The target is a DUF424 domain-containing protein from Candidatus Pacearchaeota.

Target sequence: MMICIKLHKSYRNVVAVCDANLIGKRFEEGKMQLYCRESFYKEEEISYEEAVKRIKFQSMEDATFNIIGEKSIKAAIEAELINPEYVKTVQKIPFILVLL

Starting nanobody, numbered sequentially along the chain: QWQLVESGGGLVQAGGSLRLSCTASGFIFRLRVMGWYRQTAGNEREWVAFIANDVFIEYADSVEGRFTISRDNAKNTVYLQMNSLKPEDTAVYYCAAGYTYSPDLDGRKYWGQGTPVTVSS

All structures and binding effects here are predicted from modelled interfaces rather than measured.

Q: Does the binder replacement Arg32Tyr, in CDR1, improve or worsen binding?

A: Neither; it is predicted to be neutral. Arginine only grazes target Ser10, and tyrosine only grazes target Tyr11. The starting design remains the parent sequence, the best so far, on which the next variant is built.

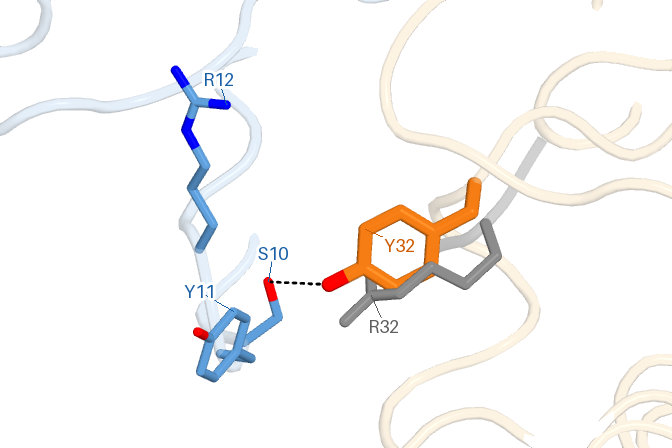
Arg32Tyr, with the old side chain gray, the new one orange, and target Ser10, Tyr11 and Arg12 blue. Here and below, any dashes link polar atoms that lie close in one sampled model; the text goes by what most predictions agree on, which may be fewer bonds.

Q: Is Leu105Ile with Arg108Phe, both in CDR3, worth synthesizing for tighter binding?

A: Probably not; predicted binding is about the same, so neither is kept. Position 105 loses its packing against target Arg12, apparently a dispensable contact, and neither residue at 108 engages the target steadily.

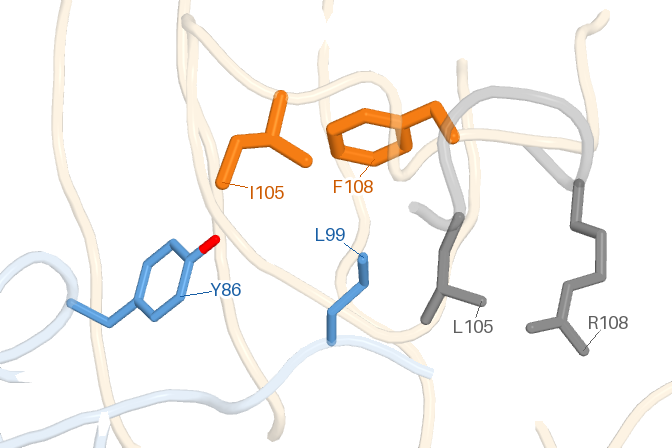
Leu105Ile and Arg108Phe, with the old binder overlaid on the new pose and target Tyr86 and Leu99 drawn.

Q: Do Ile28Asn in CDR1 and Tyr99Asn in CDR3 leave affinity intact?

A: Yes, predicted affinity holds, and the parent sequence stays. Packing against target Ser10 fades to a light touch at position 28, while position 99 trades faint contacts with target Tyr11, Arg12 and Val98 for one with Leu99.

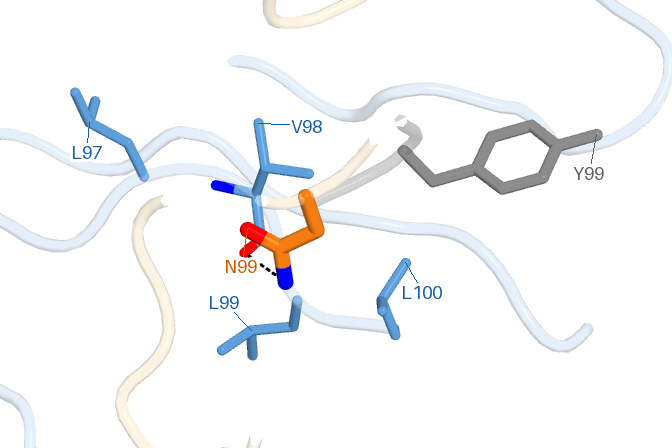
Tyr99Asn, with the old binder overlaid on the new pose and target Leu97 through Leu100 drawn.

Q: Would Leu31Phe in CDR1 with Asp104Ser in CDR3 hurt binding?

A: Yes, the pair is predicted to hurt and is dropped. Leu31 rests against target His8, whereas Asp104 has no stable partner. A phenyl ring may be too bulky there, but the variant cannot be placed reliably and neither replacement is tested alone.

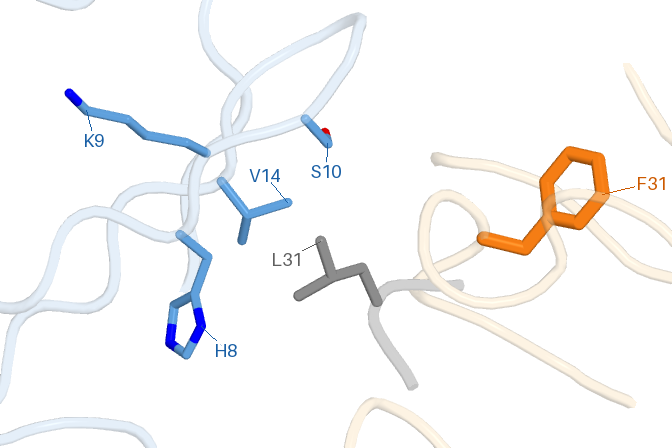
Leu31Phe overlaid on the earlier pose, with target His8, Lys9, Ser10 and Val14.

Q: Which binds more tightly, the parent sequence or the variant with Ala52Val in CDR2 and Tyr99His in CDR3?

A: The variant, by prediction, so both replacements carry forward. Ala52 makes no lasting contact, but the larger valine reaches target Leu97. Position 99 stays marginal, brushing target Leu99. Added hydrophobic packing is a plausible cause, though the two effects cannot be separated.

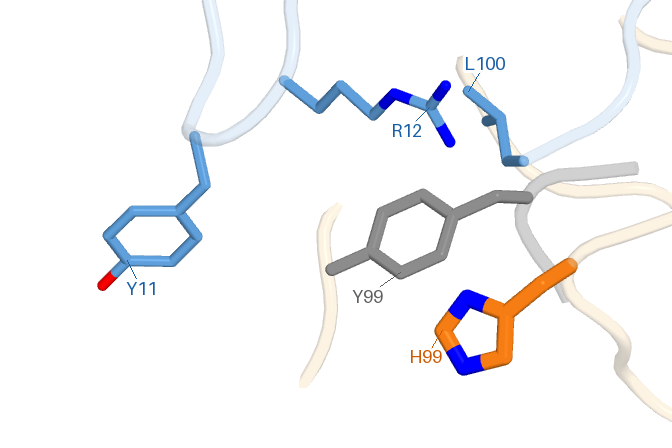
Tyr99His with target Tyr11, Arg12 and Leu100.

Q: Does the variant with Arg32Val in CDR1 and Tyr59Gln in CDR2 bind more poorly than the parent sequence?

A: Yes, modelled binding is weaker, and both are discarded. Gln59 keeps the backbone hydrogen bond to target Lys31 but loses tyrosine's packing against it. Position 32 makes no steady contact either way, so the missing ring is the likelier explanation.

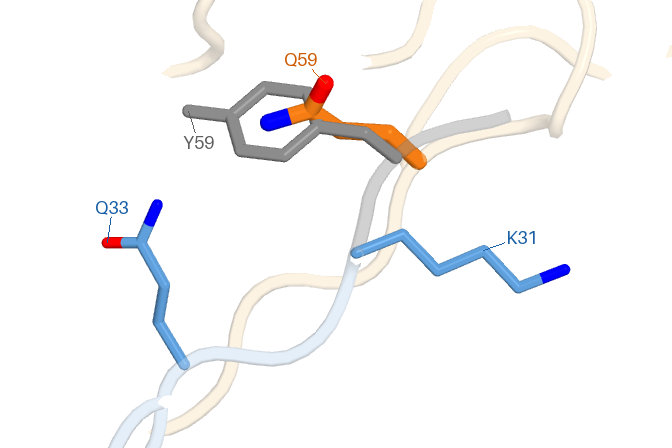
Tyr59Gln with target Lys31 and Gln33.

Q: Does Asn53Gln, in CDR2, improve or worsen binding?

A: It improves predicted binding and joins the parent sequence. Both residues lie against target Phe40, but glutamine also hydrogen-bonds to target Asn66. Its extra methylene probably brings the amide within reach.

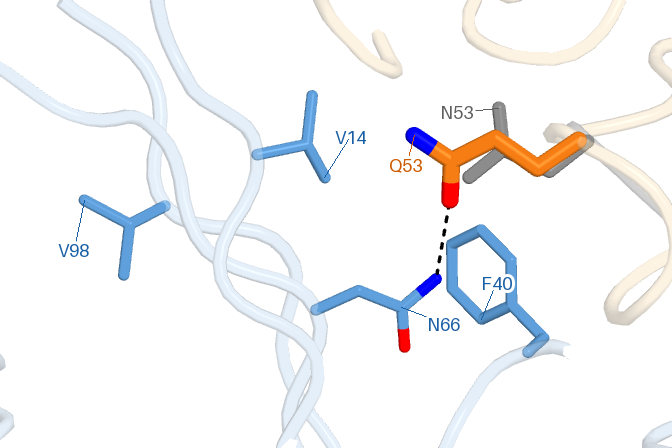
Asn53Gln with target Val14, Phe40, Asn66 and Val98.

Q: Is Gln53Asn with Asp104Ser worth making for tighter binding?

A: No, it is predicted to bind far worse and is set aside. Position 53 keeps target Phe40 but loses Asn66, and binder Asp54 loses a backbone hydrogen bond to target Arg37. Position 104 still has no regular partner. Undoing the previous gain probably explains much of the drop.

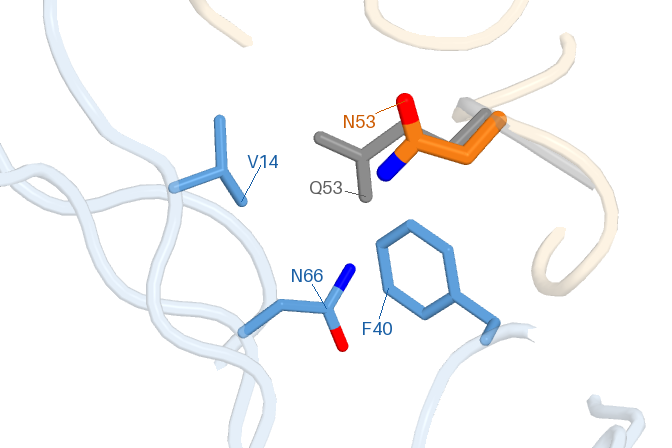
Gln53Asn with target Val14, Phe40 and Asn66.

Q: Does Val55Tyr, in CDR2, leave affinity intact?

A: No, predicted affinity falls sharply, so valine stays. Val55 pairs its backbone with target Tyr35 and nestles against the helical residues Phe40 and Tyr41. The variant has no dependable binding geometry, suggesting that tyrosine is too large for this space.

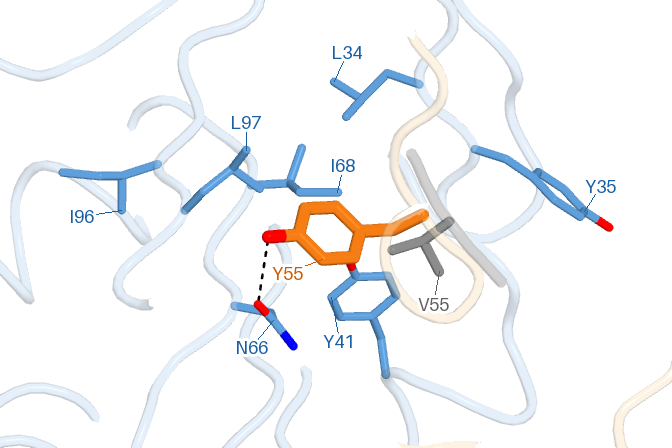
Val55Tyr with target residues including Leu34, Tyr35, Tyr41 and Leu97.

Q: Would Ile28Thr in CDR1 with Arg108Leu in CDR3 hurt binding?

A: No, the pair is predicted to help, and both are kept. Thr28 only skims target Ser10, where isoleucine packs, and position 108 remains without a steady partner. Elsewhere, binder Glu58 gains a salt bridge to target Lys88. That may contribute, but contacts at the replaced positions do not explain the gain.

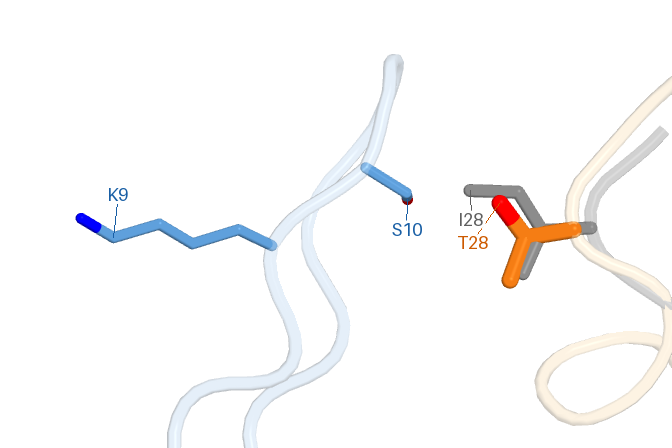
Ile28Thr with target Lys9 and Ser10.

Q: Which binds more tightly, the Gln53Pro variant or the parent sequence?

A: The parent sequence, by a wide predicted margin, so it stands. Proline still meets target Phe40 but has no side-chain amide for Asn66, and binder Glu58 loses its packing against target Lys31. Proline's constrained backbone may also distort CDR2.

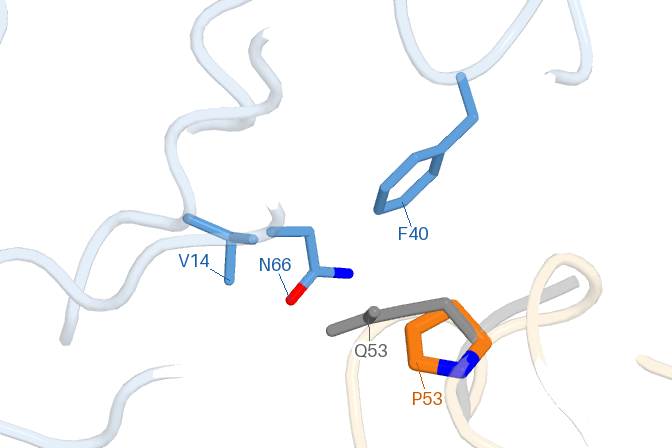
Gln53Pro with target Val14, Phe40 and Asn66.

Q: Does the CDR3 variant Asp106Asn bind more poorly than the parent sequence?

A: No, computed binding is comparable, and Asp106 stays. Neither residue contacts the target consistently, so this charge seems to matter little.

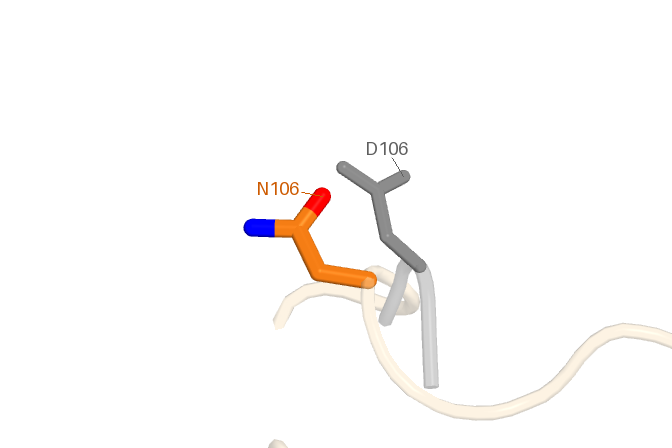
Asp106Asn, with no target residue close enough to draw.

Q: Does Gln53Ile, together with Tyr101Trp in CDR3, improve or worsen binding?

A: It worsens predicted binding, and neither is kept. Isoleucine retains target Phe40 but cannot hydrogen-bond to Asn66. Tyr101 hydrogen-bonds to target Lys88 and lies against Leu97, whereas tryptophan merely leans on Lys88. Binder Glu58 also loses its salt bridge. New packing between binder Val55 and target Leu97 apparently cannot offset these losses, and either replacement could be responsible.

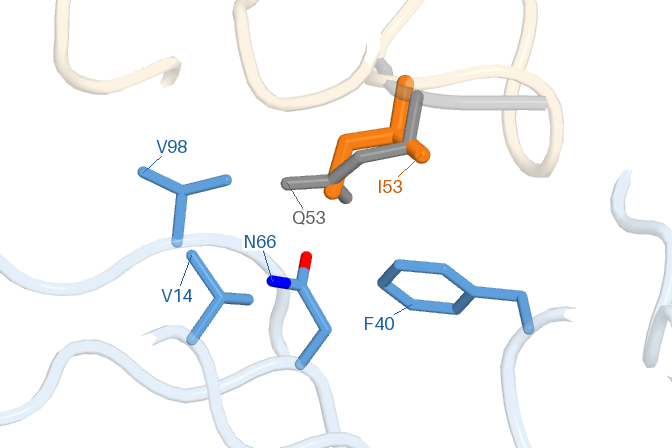
Gln53Ile with target Val14, Phe40, Asn66 and Val98.

Q: Is Arg32Lys with Gln53Asn worth synthesizing for tighter binding?

A: No, it is expected to bind far worse and is dropped. Asn53 again holds target Phe40 without reaching Asn66. Position 32 loses a faint touch on target Ser10, and binder Arg30 loses its hydrogen bond to target His8. The result fits a preference for glutamine at 53, though Lys32 may contribute.

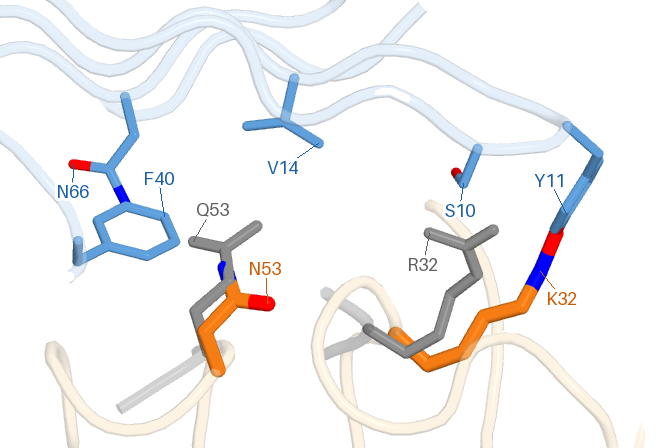
Gln53Asn and Arg32Lys with target Ser10, Tyr11, Val14, Phe40 and Asn66.

Q: Do Thr100Gly and Leu105Pro, both in CDR3, leave affinity intact?

A: Yes, modelled affinity is about the same, and the parent sequence stays. Position 100 just brushes target Leu99 either way, and neither residue at 105 holds a contact. That may be why such changes in backbone flexibility are tolerated.

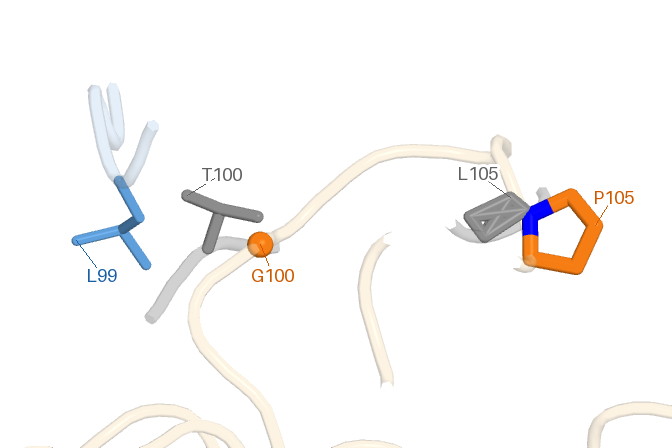
Thr100Gly and Leu105Pro with target Leu99.

Q: Does the variant with Leu31Arg in CDR1 and Phe56Val in CDR2 bind more poorly than the parent sequence?

A: Yes, predicted binding is far weaker, and both are discarded. Leu31 sits against target His8 and Val14, while Phe56 covers target Met32, Leu34, Phe95 and Leu97. Adding charge at one site and shrinking the side chain at the other could each spoil hydrophobic packing, but the variant's placement is too uncertain to tell.

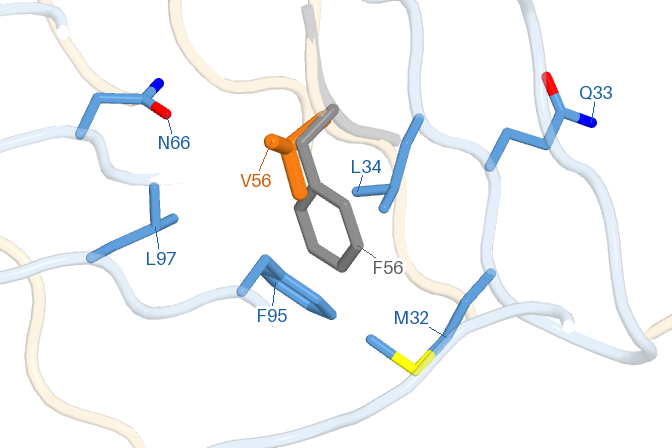
Phe56Val with target residues including Met32, Leu34, Phe95 and Leu97.

The best design carries Ile28Thr, Ala52Val, Asn53Gln, Tyr99His and Arg108Leu. It is predicted to bind far better than the start, with moderate confidence in its modelled interface.

Final sequence: QWQLVESGGGLVQAGGSLRLSCTASGFTFRLRVMGWYRQTAGNEREWVAFIVQDVFIEYADSVEGRFTISRDNAKNTVYLQMNSLKPEDTAVYYCAAGHTYSPDLDGLKYWGQGTPVTVSS

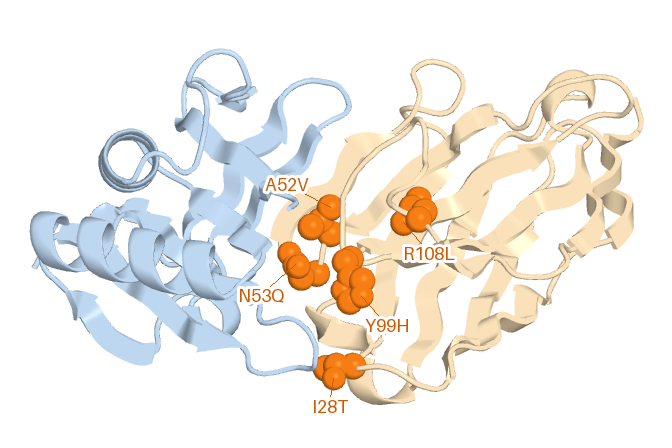
The final complex, with the target pale blue, the binder pale orange and side chains that differ from the start as orange spheres.

The predictions favor an interface built around CDR2, where binder Val55, Ile57 and Tyr59 pair their backbones with target Tyr35, Gln33 and Lys31. The clearest preferences are glutamine at 53, long and polar enough to reach target Asn66, and a compact side chain at 55. Paired replacements suggest, less firmly, valine at 52, aromatic rings at 56 and 59, leucine at 31 and tyrosine at 101. Around this core, binder Glu58 and Asp61 form salt bridges with target Lys88 and Lys31, and binder Arg30 hydrogen-bonds to target His8.

The predictions disfavor shortening or removing the amide side chain at 53, adding a bulky ring at 55, and probably adding bulk or charge at 31 or trimming the ring at 56. Binder positions 28, 99, 100, 105, 106 and 108 appear more tolerant of change.